The starting design was a 64-residue minibinder set against adenosylmethionine decarboxylase from the Patescibacteria group. All structures and outcomes described here came from computational prediction, and none was measured in the laboratory.

Target sequence: MPDQNQVGFGLHLTLDGYGGPKNTLADKNLVTKALHQLPDLLNMQRITKPQVIWYSGMIPEDCGVSGIVMIAESHISIHTFSEKNFLTADVYSCKIFDTEKTINYFKKHFSLKELEINIIRRGLKFPKTVVHKSNDEKLQVLLPPVFRNQNHYFQVIRA

Starting binder: MIRPTPEFRRASRAERIRRAREMRANARTEEERVVALALFVIAVTGSDEAELTKRGNQTTIRAR

The predicted pose of the binder on its target:
């Protein structure tokens, strides 16, 4: 029971990857390997074997590999559309996991060129402190808004 | 839209990744953490820029 309070919010990462090689994305074994390796990399426990199938759609452009694995804290899924050089994936856990390792793994393992990432914080009120004050007051105290970067690594450009 | 500076671009890929991870580790706000993550995605993919949007509890990073 030691980690339950540390997953005060669930984290849902979605990843859409573009430019992956057709033969890589069509390889069922590569998807199966990812569903074995990624939970280990993130210290997640698989509770099912990865289930991976080749899906033939109505047209060749819809064909690809679909896989899912259940983990103790939720799931990881991967779907490829090999003729479109496209991969879409979900990593959801009620525990914090390393999003940078996850992103880097997908990029390298599937040779993706461009990425679209969504990070969704789930259960924002799940296990908040029991302070009697309102959430607005607590959030202002704990998370002051500081958002300017002083290190010259990037520019913010509005289109 | 977030665009890496020339100084960041000149660094090796490994150094760009290290700097992006360091920036995220030092972030004091959620906005800073999200910007650092976008820079990490740029570093990993070699993209020229990333569109970053935040709506409620969802953050989207599109690197190109």

The binder paired with the target at both ends of its chain. Its first strand made backbone hydrogen bonds to target Q155 and I157, while residues 57 to 63 ran alongside target L115 to R121. In between, its second and third helices covered target Y153 and F154 and the helix bearing E100, I103 and N104. Substitutions below are always in the binder, and their contact partners are target residues.

Trial 1, R3->L + R21->D + L37->M, was predicted to weaken binding relative to the starting design. R3 had paired with Q155, R21 in the second helix had formed salt bridges with D98 and E100, and L37 in the third had touched I119. The variant could not be placed reliably. An aspartate facing those acidic residues would probably be repelled, though its effect was not isolated.

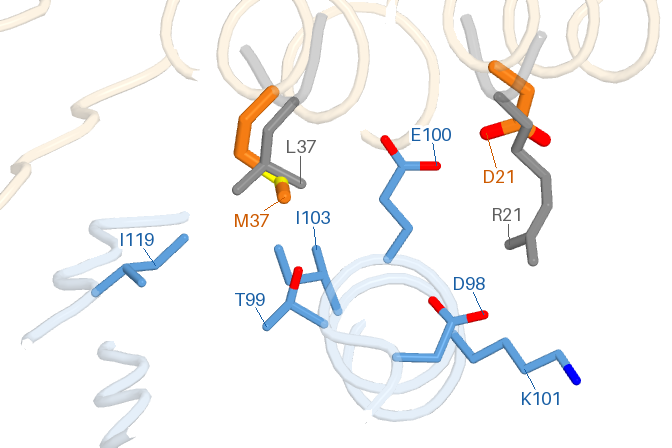
L37->M and R21->D near target D98, E100, I103 and I119, with old side chains gray, new ones orange and target residues blue. These views use one predicted model apiece and draw its polar contacts as dashes; the text goes by what most predictions agree on, which may be fewer bonds.

Trial 2, L39->N + R62->Q, was computed to be unfavorable. L39 in the third helix had rested against Y153 and F154, and R62 in the final strand had formed a salt bridge with E116. No dependable model emerged, but a polar amide beside aromatic rings and the loss of a charge pair were both plausible costs.

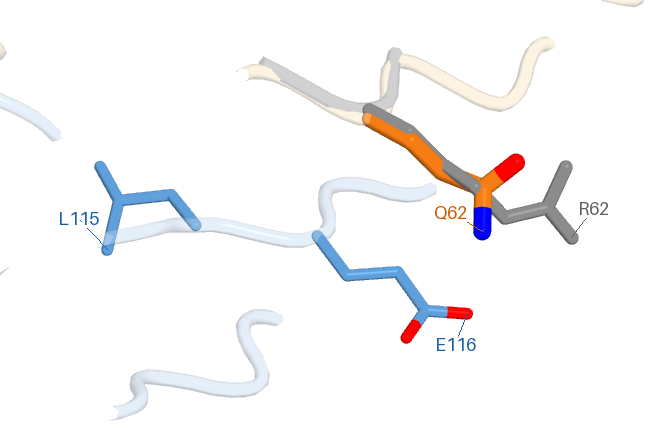
R62->Q beside target L115 and E116.

Trial 3, V35->A + T45->L, was predicted to stabilize the complex. Both positions lay in the third helix. A35 kept the valine's contact with F154. Where T45 had reached only L115, leucine also met K107, K113 and E114, and nearby V41 gained I117. The longer nonpolar side chain probably filled the space between the target's helix and strand better. This variant became the current lead.

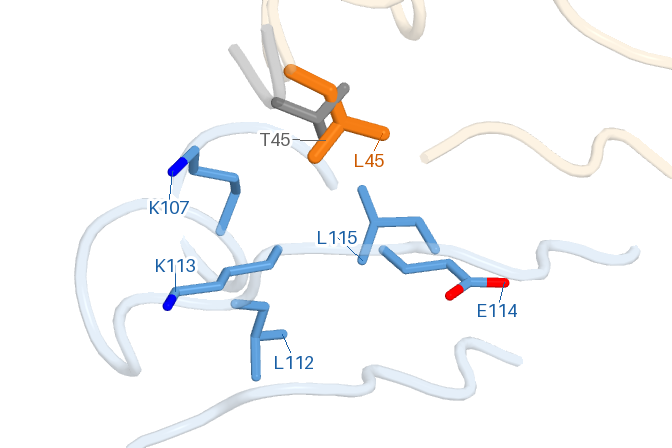
T45->L among target K107, K113, E114 and L115.

Trial 4, E32->Q + F40->L + R64->Y, was predicted to destabilize the complex severely. In the current lead, E32 had no consistent partner, the terminal R64 touched E114, and F40 in the third helix lay across E100, I103 and N104. Leucine would cover less of that surface, although the variant's placement was too uncertain to confirm this.

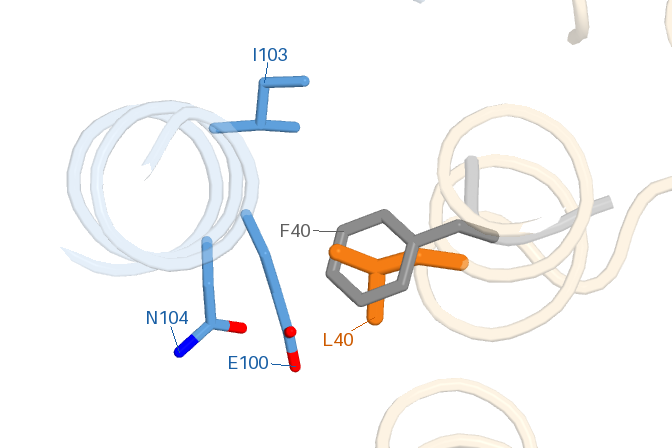
F40->L facing target E100, I103 and N104.

In trial 5, F40->L + V44->R + T59->V was predicted to be very damaging, and again no binding mode was trustworthy. Besides removing the ring at 40, it put a positive charge where V44, a helical turn away, had touched N104 and K107, so repulsion by the lysine was possible. T59 had bonded to I119 through its backbone, which valine could in principle also do.

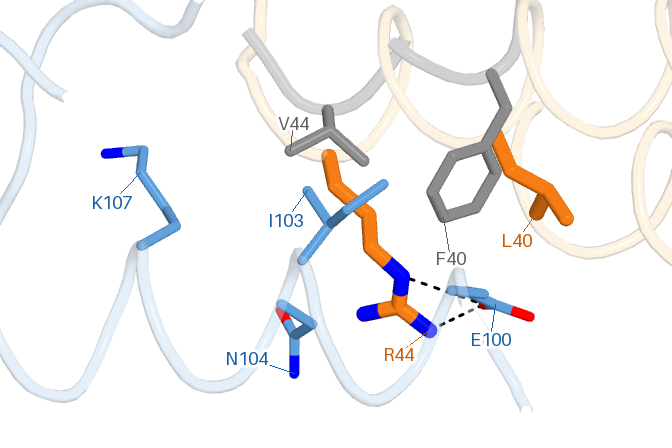
V44->R and F40->L along target E100, I103, N104 and K107.

Trial 6, R28->Y + I61->Q + R62->M, was predicted to diminish binding sharply. The loop residue R28 had only grazed R148, whereas I61 had paired with I117 and R62 with the charge of E116. The new arrangement was unresolved. Methionine could not keep that salt bridge, and glutamine may have suited the strand less well than β-branched isoleucine.

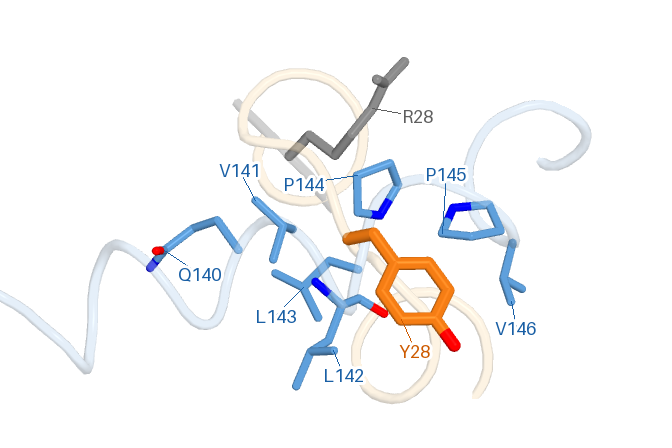
R28->Y near target Q140 to V146, with the variant superimposed on the earlier design's pose.

Trial 7 combined M1->D + F40->L + T59->I and was computed to be highly unfavorable, with no reliable placement. M1 had both hydrogen-bonded to I157 and leaned against it, a greasy setting for aspartate. Every variant carrying L40 had fared very poorly, which suggested that the ring mattered, though other substitutions always came with it.

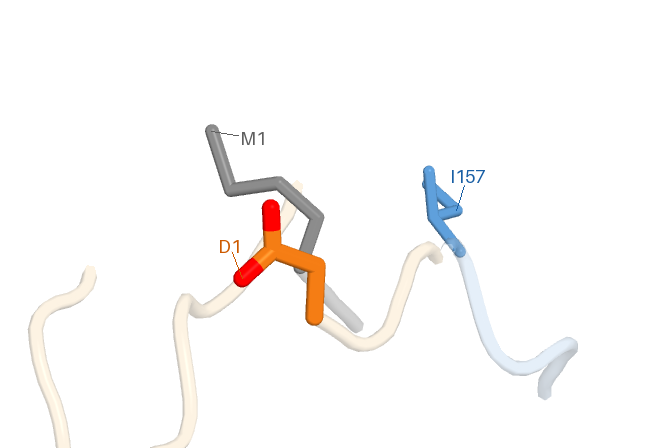
M1->D next to target I157.

Trial 8, V44->I + L45->F + T59->R, was predicted to weaken binding greatly. I44 touched K107 but no longer N104, F45 added L112 to the leucine's partners, and R59 kept the backbone bond to I119. In the second helix, binder R21 lost its D98 salt bridge while binder R24 gained one. These contacts did not explain so large a drop.

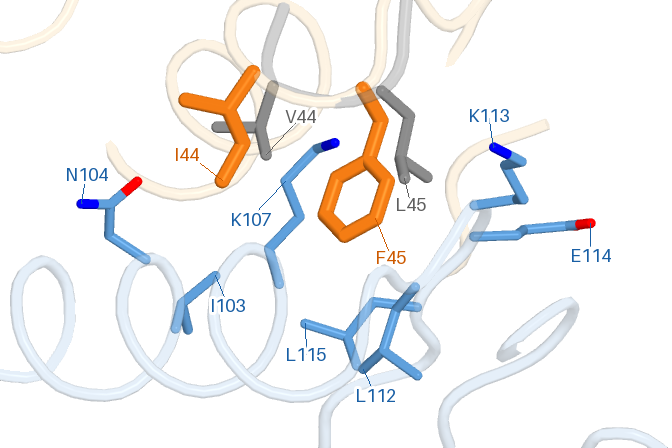
L45->F and V44->I near target N104, K107 and L112 to L115.

For trial 9, R19->H + N57->D was predicted to be severely damaging. R19 in the second helix had lain against Y153. N57, just before the final strand, had touched L124 and hydrogen-bonded to the backbone of R121. Aspartate lacks asparagine's side-chain donor and may have loosened that anchor, but no credible pose was available to check.

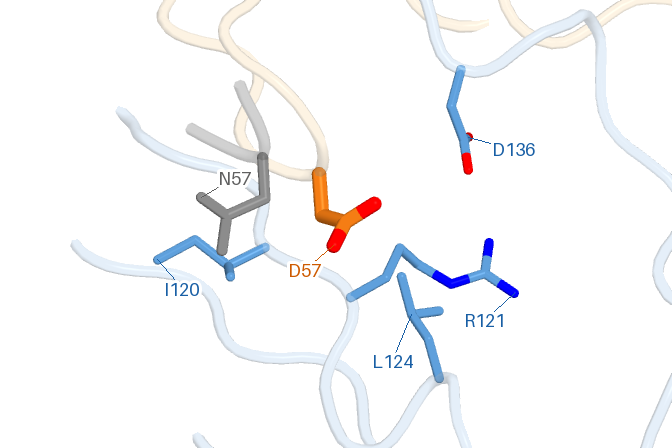
N57->D near target I120, R121, L124 and D136.

Trial 10, R24->K + R28->M + F40->E, was predicted to destabilize the complex markedly. R24 had bonded to T99 and E100. The binder now adopted a different pose, with K24 at H75, S77, D90 and Y92, M28 at P144, and E40 by S77, H79 and the like-charged D90. A glutamate replacing the ring beside E100 may have made the original site inhospitable.

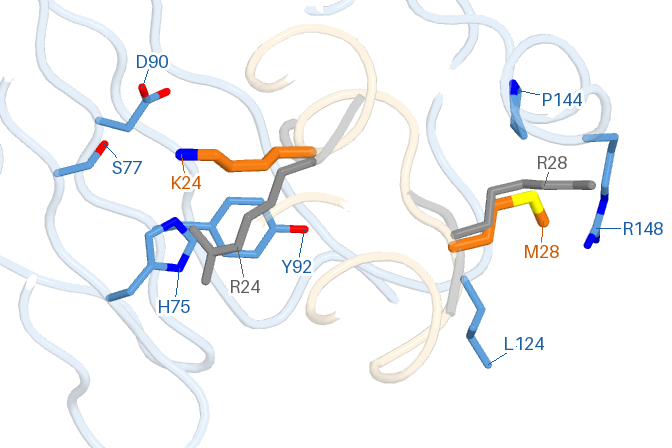
R24->K and R28->M with target H75, S77, D90, Y92 and P144, the old binder overlaid on the new pose.

Trial 11, R19->W + N26->Q + L37->K, was computed to be strongly unfavorable. W19 stayed on Y153, and Q26 in the second helix merely brushed R148, where asparagine had had no regular partner. K37 still met I119, but it brought a charge against a hydrocarbon side chain. The cost of shedding water there was a plausible, unproven cause.

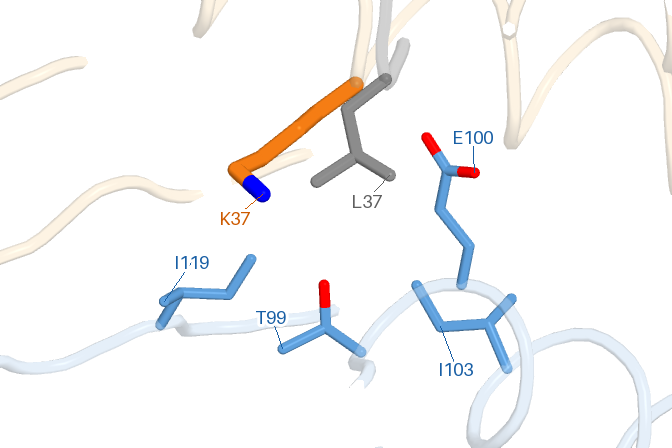
L37->K near target T99, E100, I103 and I119.

In trial 12, R24->L + R28->K + L37->I was predicted to diminish binding. L24 still touched E100 but lost both the salt bridge and the hydrogen bond to T99. K28 made no lasting contact, and I37 retained I119, while binder V41 slipped off I117. The missing charge pair seemed the likeliest explanation.

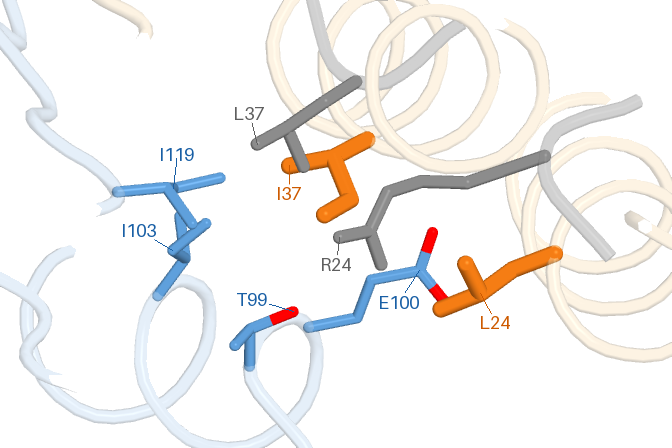
L37->I and R24->L by target T99, E100, I103 and I119.

Trial 13, R24->Y + N26->D + R64->M, was predicted to weaken binding drastically, and the binder found no well-defined position. Tyrosine could not replace the ionic link between R24 and E100, and D26 added negative charge to the same binder helix. What became of the contact between position 64 and E114 was unknown.

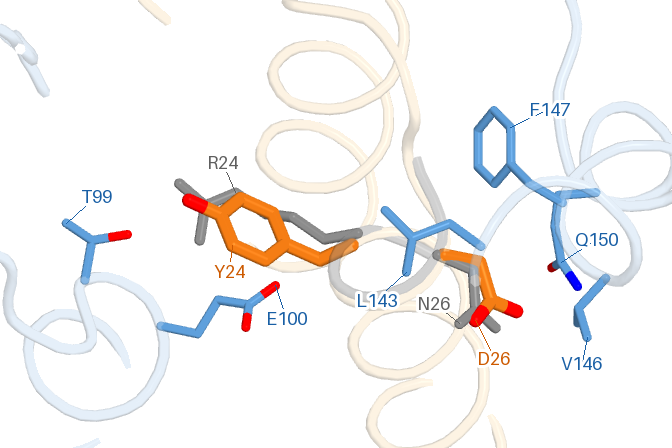
R24->Y and N26->D near target T99, E100, F147 and Q150, with the variant placed on the earlier design's pose.

Trial 14, A35->P + V44->A + L45->I, was predicted to be highly damaging. All fell in the third helix, at positions that had faced F154, N104 and K107, and L115 respectively. No convincing complex was obtained. Proline lacks the backbone donor a helix needs and may have distorted it, while alanine and isoleucine would have shortened its reach toward the target.

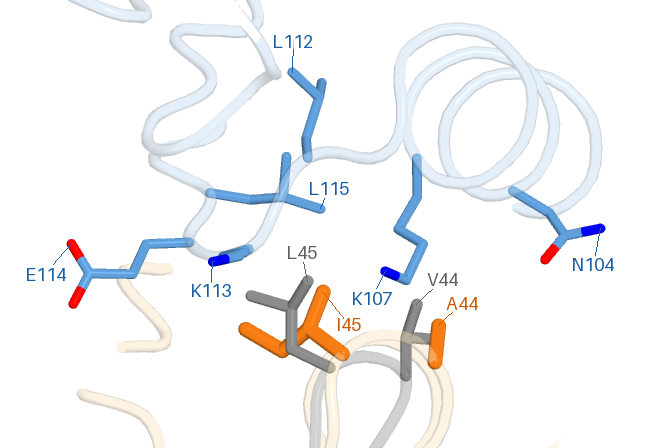
L45->I and V44->A near target N104, K107 and L112 to L115.

Trial 15, M23->A + L45->F, was computed to be very unfavorable. M23 in the second helix had covered F154, whereas alanine scarcely reached Y153. F45 again added L112, and the binder shifted, taking its R21 away from D98. Both variants with F45 had done far worse, so the ring may have been too bulky, although lost packing at 23 could also have contributed.

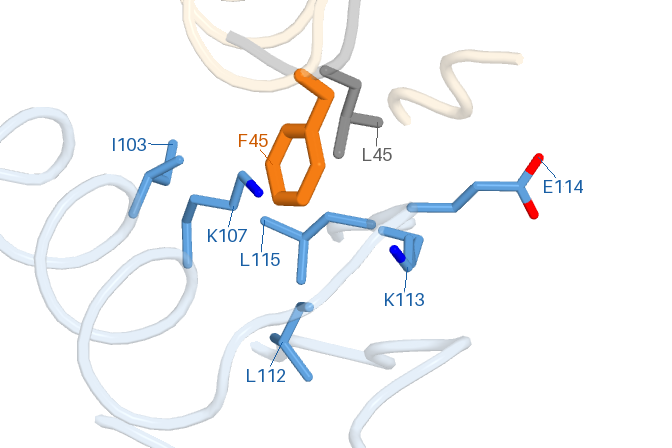
L45->F between target K107 and the stretch from L112 to L115.

With trial 16, R19->Y + V44->D, binding was predicted to diminish greatly. Y19 kept the contact with Y153, but D44 made only glancing contact with N104 and K107, and binder F40 lost I103. Despite the nearby lysine, no salt bridge formed, suggesting that this spot suited nonpolar packing better than a short acid.

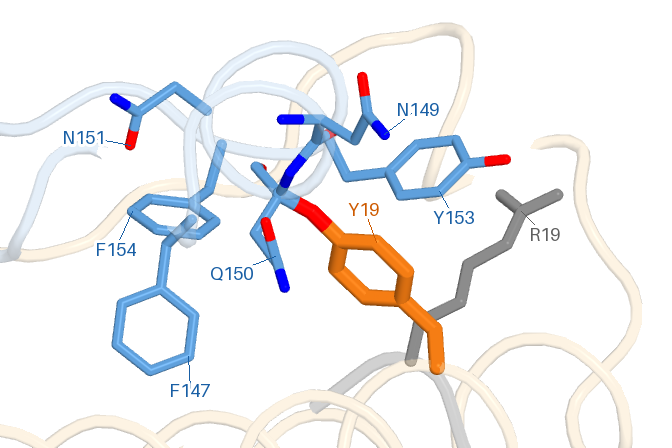
R19->Y near target F147, Q150, Y153 and F154.

Trial 17, P4->V + R19->W + V44->I, was predicted to strengthen binding. V4 in the first strand skimmed Y153 and F154 just as proline had. W19 offered Y153 a broad aromatic face in place of arginine, and I44 lay against K107 without valine's N104 contact. Binder R24 took over the D98 salt bridge from binder R21, and binder E30 paired with R121. Better nonpolar packing may have helped, but no substitution could be credited alone. W19 and I44 had each appeared in a much poorer variant, so their companions there probably caused those setbacks. This design became the current lead.

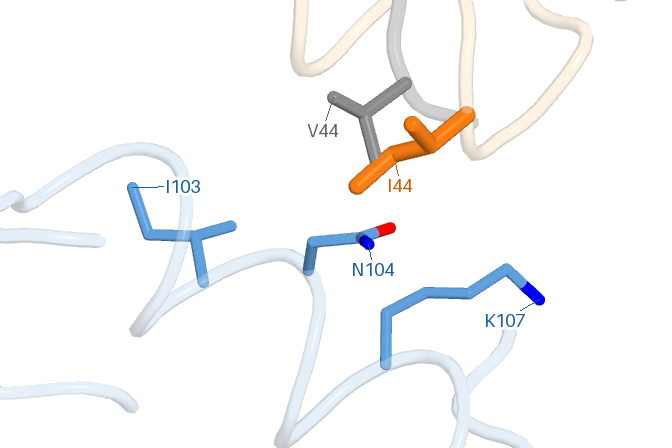
V44->I beside target I103, N104 and K107.

Trial 18, R13->E + A35->R + Q58->V, was predicted to boost binding further. R13 in the second helix had lacked a stable partner, whereas E13 formed a salt bridge with K108. Position 35 moved from F147, its partner in the current lead, to F154, where arginine's long chain could lie along the ring. In the final strand, V58 traded glutamine's hydrogen bond to N118 for packing against it and kept I120. The new charge pair and a strand-favoring valine may have outweighed the loss of binder E30's bridge to R121. All these substitutions were kept.

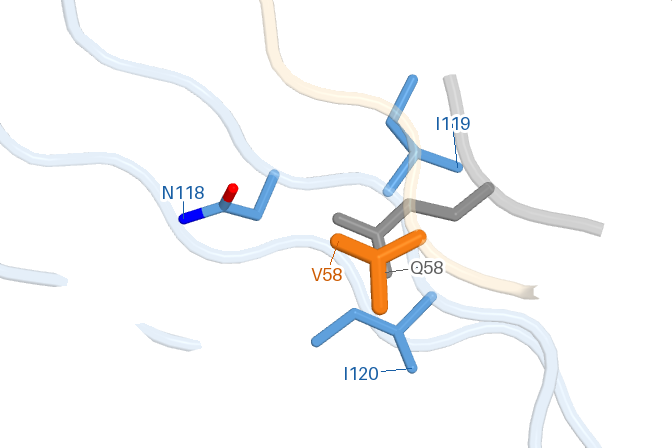
Q58->V beside target N118, I119 and I120.

The design from trial 18 was the best overall, with a confidently modelled interface and far stronger predicted binding than the start. It carried P4->V + R13->E + R19->W + V35->R + V44->I + T45->L + Q58->V.

Final binder: MIRVTPEFRRASEAERIRWAREMRANARTEEERVRALALFVIAILGSDEAELTKRGNVTTIRAR

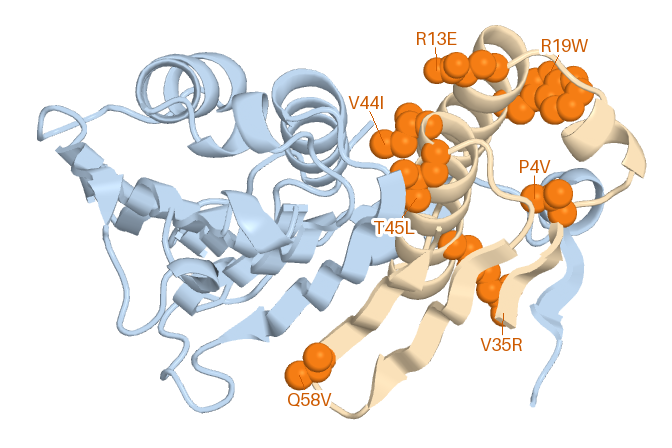
The whole final complex, with the target pale blue, the binder pale orange and side chains that differ from the start as orange spheres.

For this target, the predictions favored backbone pairing at both ends of the binder, with M1 and R3 against target I157 and Q155, and N57 to A63 along target R121 to L115. Between them, they favored nonpolar or long side chains over target Y153 and F154 (binder W19, M23, R35 and L39), and a hydrophobic helix face of L37, F40, V41, I44 and L45 against the target's E100 to K107 helix and neighboring strand. Complementary charges completed the interface: binder R21 and R24 at the acidic D98 and E100 patch, R62 at E116, and E13 at K108.

The predictions disfavored variants that replaced the arginines at 21, 24 or 62, put charge at 37, 40, 44 or 57, shrank M23 or F40, enlarged L45 to phenylalanine, or placed proline in the third helix. Because substitutions were always tested in groups, these preferences remained inferences from combinations.